# Substitutions in a minibinder against UPF0225 protein SSP35_14_00250

The target is UPF0225 protein SSP35_14_00250 from Actinomycetes.

Target sequence: MSRPASTYRHNRRVSKSKPKKAKKNPQTGAPHAPRRPAAVNPTAPCPCGRAEAYRDCCGACHEGRVSAPTAERLMRSRYSAFAVGDTAYLLRTWHPATRPATLDLEPAQRWTGLDILGTSGGTAFHDEGTVEFRAHYSLHGHTGSQYEHSRFVREQGEWLYVDALSGV

Starting binder sequence: DEDQNLMDFIKSVQKRAKRQIKRIDDSGDKSKKAKRRKRIAKEILKRAKQLEKQFKEGTKEKDDIVEELFKFVNIINIPAMQ

Here is the predicted structure of the unmutated complex.
């Protein structure tokens, strides 16, 4: 099955010369606190599919330098957080009423593309919105995708993910 | 090789389902949501074991097995539907 997914892989870095711990990439599933992989290449194309480097796109959200201005931009930033393994970002952008106590990401699952299928509300002039999307991934040598119609609210100027209206 | 990849996929889904059941049991969470998640994980585990048997016996098309496995992965992975 052909996928319009990006060919970039945040875990496949040519410049793994960063002298940190010699191994353990990705981080293990025993969280001391929610963690981001240390090996994210900031100049690589952003996983979300916008034509910007990660550092200047979703990475700015992840580092707290900007807030997502719309529900769609929050969705893109959360997709990128799944792709780079930034569970802290996922949890802090999750509405407290629906946020899970812990979040375990599947390290074998590589996110390979994102299609925004539609939006309702969610603009800079709204406090509620939805985003329909399809996220593409590879897992165990096969390609798959995940559809979700996600609900978002803005509280105190910040967009938050609430839950799925539907998904498969 | 493709057959080893598919067996690894089947086993991975079984392992994830077992881990989910154990986490719910260990948590002591008796809420309706936790009970539903546990029931779903048990059904996924049961079906993934059936898929392993069908794969070994050659009684189900490999592409159909992969399709079912992805449905299970998506159920486990959907953060908002937990």
């Amino acid at each position: 099955m052909s996928r319009p997914a990006s060919t970039y892989r945040h875990n496949r870095r040519v410049s793994k010369s960063k002298p940190k711990k010699a191994k353990k990439n990705p981080q293990t599933g025993a969280p001391h606190a929610p963690r981001r992989p240390a090996a994210v290449n900031p100049t690589a194309p952003c996983p979300c599919g916008r034509a910007e480097a990660y550092r200047d796109c979703c990475g700015a959200c992840h580092e707290g330098r900007v807030s997502a201005p719309t529900a769609e931009r929050l969705m893109r930033s959360r997709y990128s957080a799944f792709a780079v393994g930034d569970t802290a970002y996922l949890l802090r952008t999750w509405h407290p009423a629906t946020r899970p106590a812990t979040l375990d990401l599947e390290p074998a699952q590589r996110w390979t593309g994102l299609d925004i299928l539609g939006t309702s509300g969610g603009t800079a002039f709204h406090d509620e919105g939805t985003v329909e999307f399809r996220a593409h991934y590879s897992l165990h040598g096969h390609t798959g995708s995940q559809y979700e119609h996600s609900r978002f609210v803005r509280e105190q100027g910040e967009w938050l993910y609430v839950d799925a209206l539907s998904g498969v | 090789d493709e057959d080893q990849n598919l067996m690894d996929f089947i086993k991975s889904v079984q392992k994830r389902a077992k881990r989910q059941i154990k986490r719910i049991d260990d948590s002591g969470d008796k809420s309706k949501k936790a009970k539903r998640r546990k029931r779903i994980a048990k059904e996924i585990l049961k079906r993934a074991k059936q898929l392993e048997k069908q794969f070994k016996e050659g009684t189900k098309e490999k592409d159909d097995i992969v399709e079912e496995l992805f449905k299970f992965v998506n159920i486990i992975n959907i953060p908002a539907m937990q």

Every structure and effect described here comes from computational prediction rather than measurement.

## 1. R16D

In the binder's first helix, R16 rests against the target's loop residue E106. Does R16D damage the interface?

Yes, predicted binding suffers, and the starting design remains the parent sequence. The mutant has no reliable placement on the target. A likely cause is repulsion between the new aspartate and E106, both negatively charged.

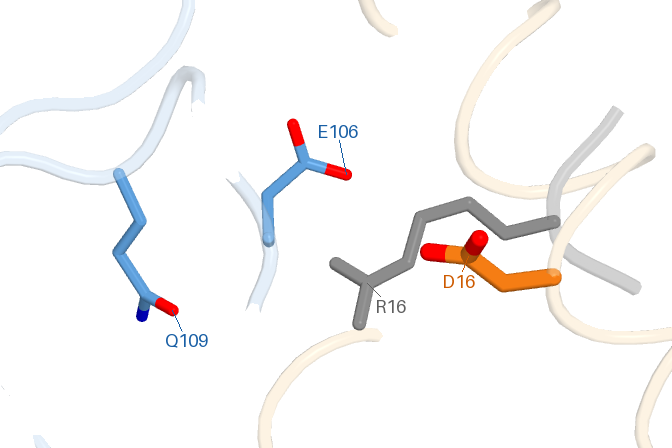
R16D near target E106 and Q109, with the old side chain gray, the new one orange and target residues blue. Throughout, dashed lines are the polar contacts of just the one model drawn; the description keeps to bonds found in a majority of the models.

## 2. R16M

R16M replaces the same arginine beside target E106 with methionine. Is binding enhanced?

Yes, predicted binding is greatly enhanced, and R16M enters the parent sequence. M16 still lies against E106, and binder D8 gains contact with target H140. Taken with R16D, this suggests that the position needs no positive charge and suits a long, flexible side chain that can pack.

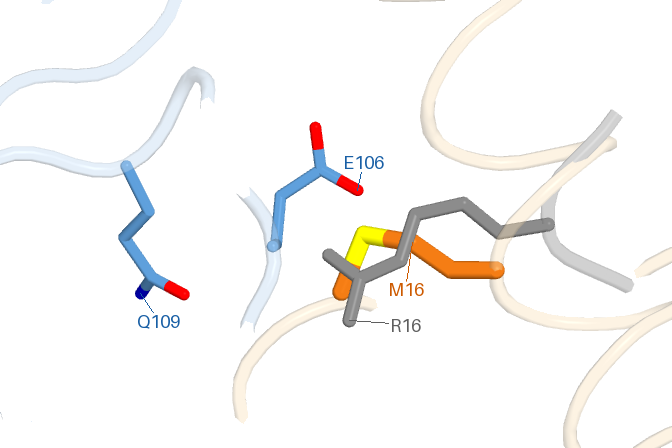
R16M beside target E106 and Q109.

## 3. N77Q

N77, in the binder's third helix, hydrogen-bonds to target Q146. Would the N77Q mutant outcompete the parent sequence?

Plausibly not; they are predicted to be evenly matched, so N77 stays. Glutamine bonds to both target Q109 and Q146, and binder N74 gains a backbone hydrogen bond with Q146. These additions may do little more than replace bonds to water.

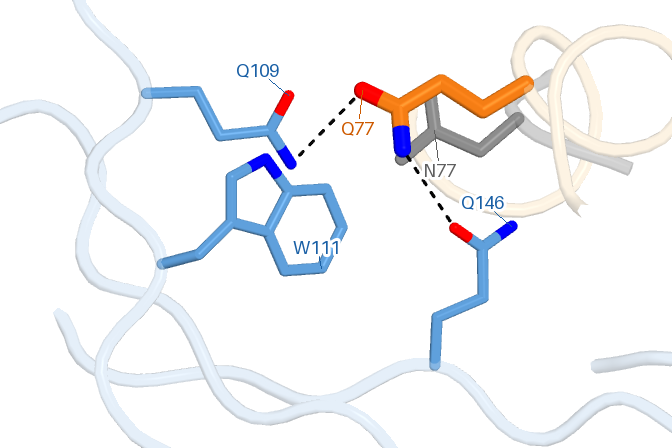
N77Q with target Q109, W111 and Q146.

## 4. N74L

Binder N74, on helix 3, hydrogen-bonds to target Y137 and the backbone of S145 while leaning on Q146 and V168. Does N74L harm the interface?

Yes, binding is expected to suffer badly, and N74 is retained. Leucine only grazes target S145, Q146 and V168. The binder shifts, and its V73 loses target L139, although its D8 gains a backbone hydrogen bond with target H140. The loss probably reflects leucine's inability to replace the amide's hydrogen bonds to the target's strands.

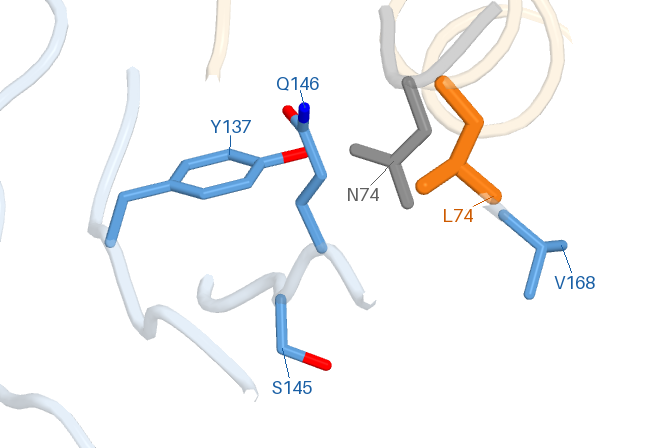
N74L among target Y137, S145, Q146 and V168.

## 5. M81Y

M81, in the binder's terminal loop, has no lasting contact with the target. Does M81Y enhance binding?

No, predicted binding is essentially unaltered, and M81 stays. The binder moves, but tyrosine finds no stable partner either, which may explain the indifference.

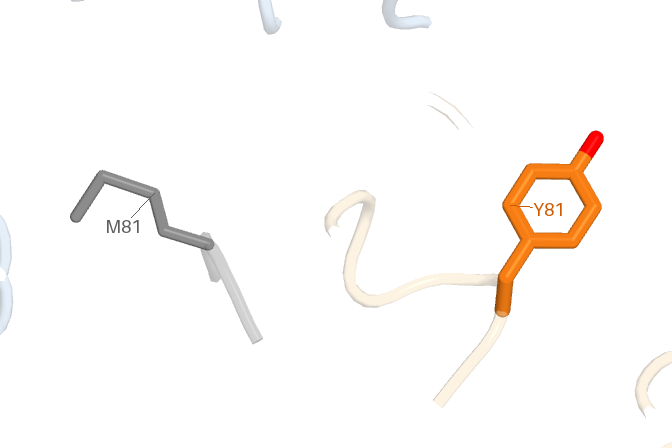
M81Y, with the old binder overlaid on the new pose and no target residue close enough to draw.

## 6. L6E

Binder L6, on helix 1, only brushes target H142. Would the L6E mutant outcompete the parent sequence?

Probably not; their modelled binding is similar, and L6 is kept. Glutamate forms a hydrogen bond to H142, but the cost of drawing a charged group away from water may cancel the benefit.

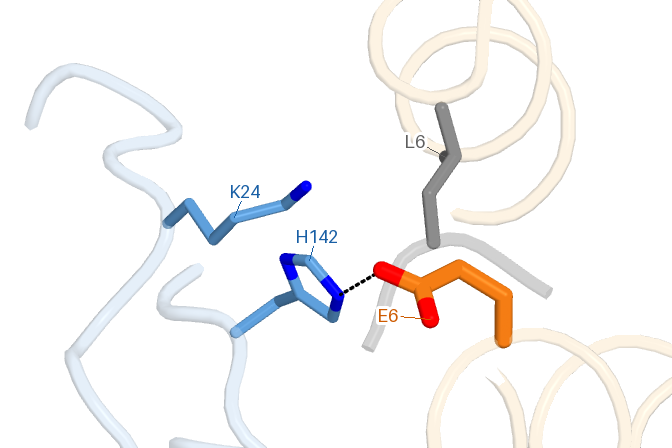
L6E with target K24 and H142.

## 7. V66A

Binder V66, on helix 3, sits against the target's loop residue H142. Is the interface damaged by V66A?

Yes, predicted binding falls sharply, so the substitution is dropped. Alanine scarcely reaches H142, and closer packing by binder L6 on that histidine does not compensate. Valine's branched side chain seems to supply bulk that the ring needs to rest on.

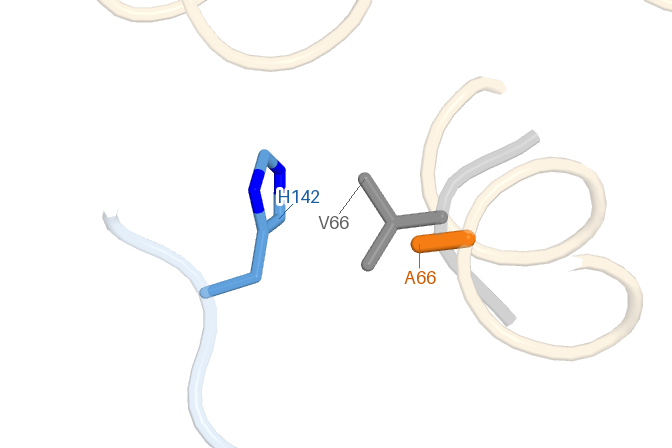
V66A beside target H142.

## 8. A80I

A80, in the binder's terminal loop, makes a backbone hydrogen bond with target E148. Is binding enhanced by A80I?

No, computed binding is about the same, and A80 remains. Isoleucine holds no persistent target contact, which suggests that the lost hydrogen bond contributes little.

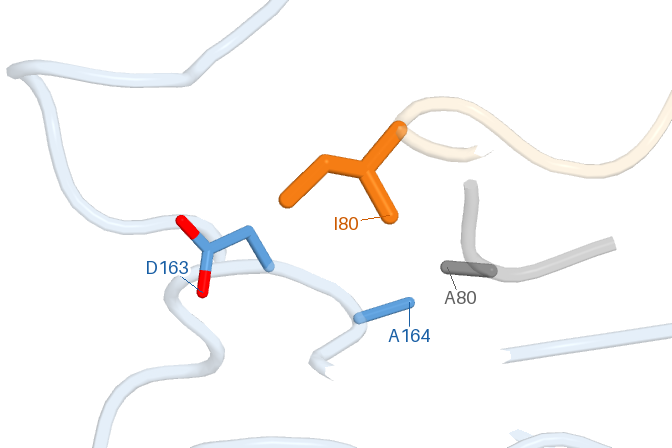
A80I near target D163 and A164, with the old binder overlaid on the new pose.

## 9. S12R

Binder S12, on helix 1, touches the target's loop residue H140 and hydrogen-bonds to it. Would the S12R mutant outcompete the parent sequence?

No, it is predicted to lose by a wide margin and is set aside. No dependable bound arrangement emerges, so its contacts cannot be read. Arginine is plausibly too large for a site where serine approaches the target so closely.

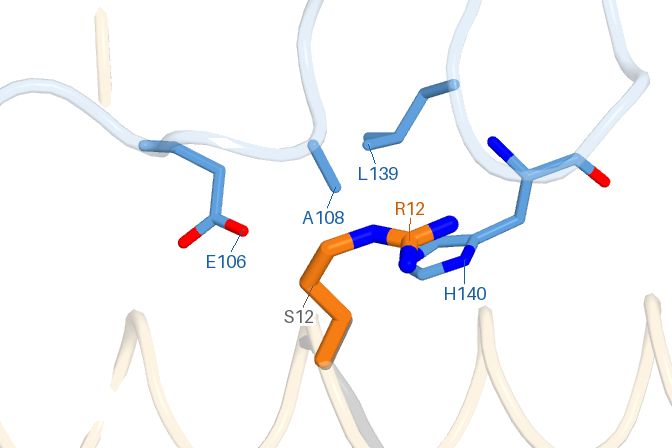
S12R overlaid on the earlier design's pose, with target E106, A108, L139 and H140.

## 10. V66S

V66S puts serine in place of the binder valine that supports target H142. Does this damage the interface?

Yes, modelled binding suffers severely, and V66 stays. Like alanine, serine makes only glancing contact with H142. Since a small polar residue and a small nonpolar one both fare poorly, lost packing is the likeliest shared cause.

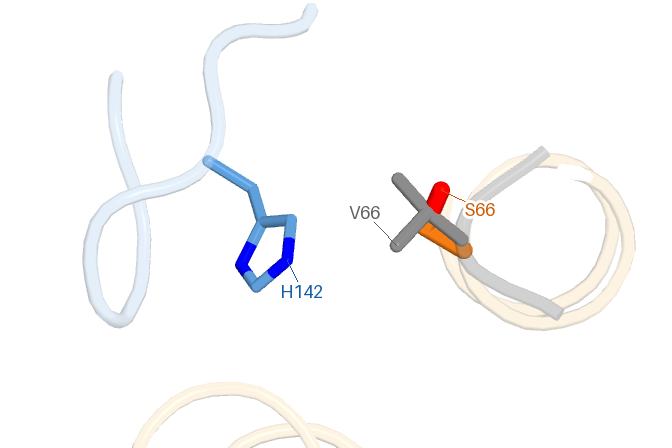
V66S beside target H142.

## 11. F70S

Binder F70, on helix 3, lies across target Y137, H142, T143 and G144. Does F70S enhance binding?

No, predicted binding is diminished, so F70 is kept. Serine retains only a faint touch on Y137, and the binder shifts. Its S12, V73 and N74 lose packing against target H140, L139 and Q146, respectively. Helix 1 makes new contacts with target H140, E106 and D104, but these apparently cannot replace the lost nonpolar surface.

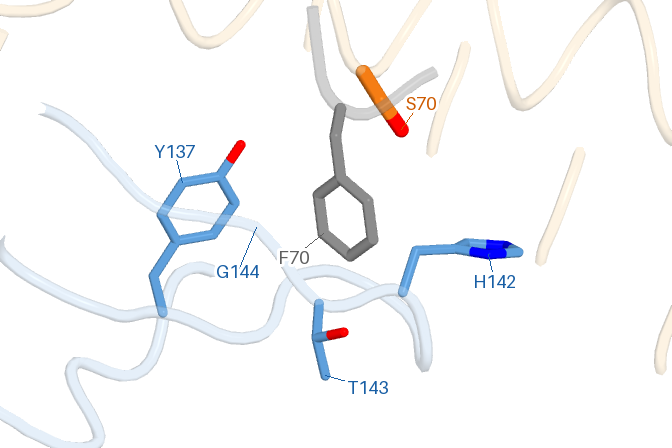
F70S with target Y137, H142, T143 and G144.

## 12. S12T

S12T adds a methyl group to the binder serine that hydrogen-bonds to target H140. Would this mutant outcompete the parent sequence?

Yes, it is predicted to, and the parent sequence becomes R16M+S12T. Threonine keeps both the bond and the packing with H140 while also reaching target E106. As the binder resettles, its D8 gains a backbone hydrogen bond with H140 and its A80 meets target A164. Unlike arginine, threonine seems small enough to fit, adding surface while preserving the hydroxyl.

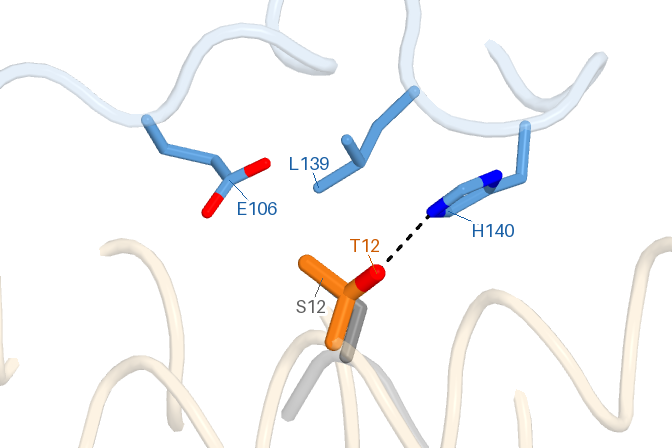
S12T with target E106, L139 and H140.

## 13. I78S

Binder I78, in the loop just after helix 3, nestles against target Q146, E148, G167 and V168. Does I78S damage the interface?

No, it is expected to benefit binding, and I78S joins the parent sequence. S78 gives up that packing and makes a backbone hydrogen bond with target R3. The binder repositions: its R19 packs and forms a salt bridge with target D104, its R23 bonds to the backbone of target T102, and its A80 leaves target A164. The gain may come largely from the smaller residue allowing a placement that engages helix 1 more fully.

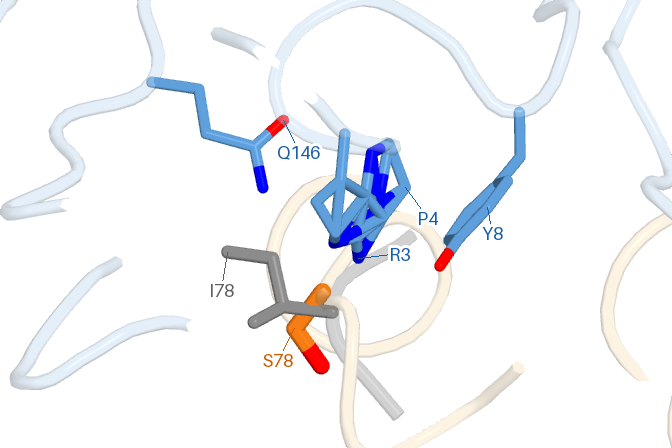
I78S near target R3, P4, Y8 and Q146, with the old binder overlaid on the new pose.

## 14. F70L

Binder F70 still spans target Y137, H142, T143 and G144. Is binding enhanced by F70L?

No, predicted binding is essentially unchanged, and F70 stays. Leucine packs against Y137 alone, and binder D8 loses its backbone hydrogen bond with target H140. The contrast with F70S suggests that nonpolar contact with Y137 matters more than an aromatic ring, although the two mutants have different parent sequences.

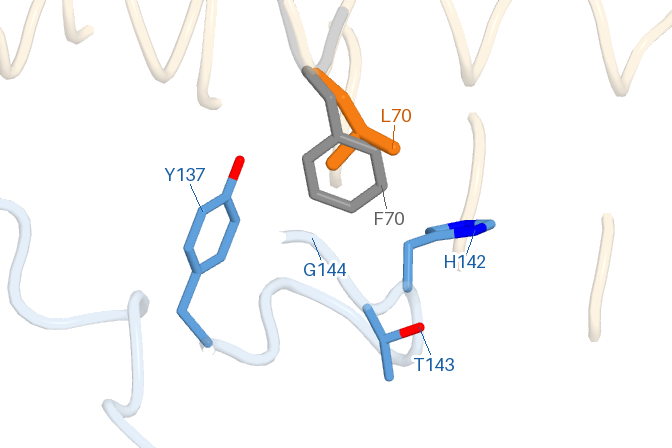
F70L with target Y137, H142, T143 and G144.

## 15. N77Q

Binder N77 now hydrogen-bonds to target Q109 and Q146 and has a backbone hydrogen bond with target R3. Would the N77Q mutant outcompete this parent sequence?

Plausibly not; the predictions again make them an even match, and N77 remains. Glutamine keeps those bonds and adds packing on R3. Binder N74 gains a hydrogen bond to Q146, while binder V73 loses target L139, so gains and losses may offset each other.

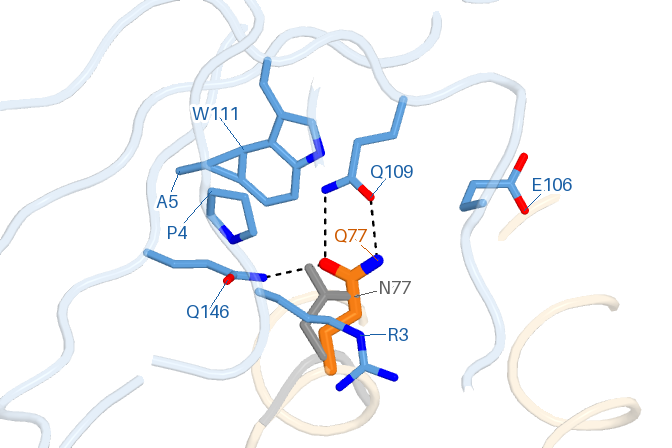
N77Q with nearby target residues including R3, Q109, W111 and Q146.

## What the target wants from a binder

The best design overall is R16M+S12T+I78S, predicted to bind far better than the start.

Its sequence is: DEDQNLMDFIKTVQKMAKRQIKRIDDSGDKSKKAKRRKRIAKEILKRAKQLEKQFKEGTKEKDDIVEELFKFVNIINSPAMQ

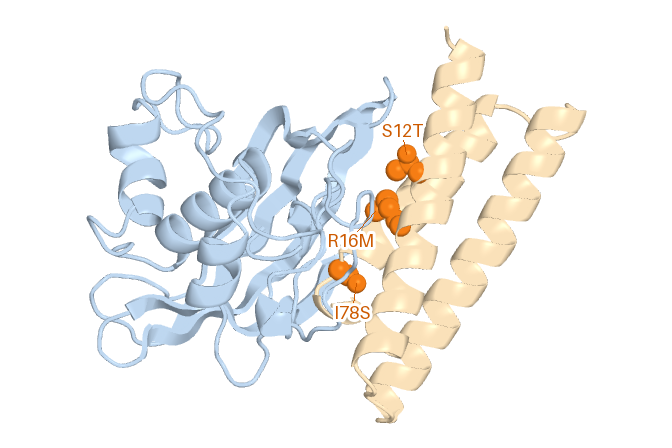
The final complex, with the target pale blue, the binder pale orange and side chains that differ from the start as orange spheres.

On binder helix 1, the predictions favor a small hydroxyl-bearing residue at position 12, preferably threonine, against target H140, and methionine at 16 against target E106. On helix 3, they favor valine's bulk at 66 against target H142, a sizeable nonpolar residue at 70 against target Y137, and asparagine at 74 to hydrogen-bond with Y137 and the target's S145 backbone. At binder position 78 they prefer serine to isoleucine, possibly because it lets binder R19 and R23 engage the target's T102–D104 loop.

The substitutions tried at binder positions 6, 77, 80 and 81 make little predicted difference, even when they add hydrogen bonds. The predictions favor avoiding arginine at 12, aspartate at 16, very small side chains at 66 or 70, and leucine in place of the amide at 74.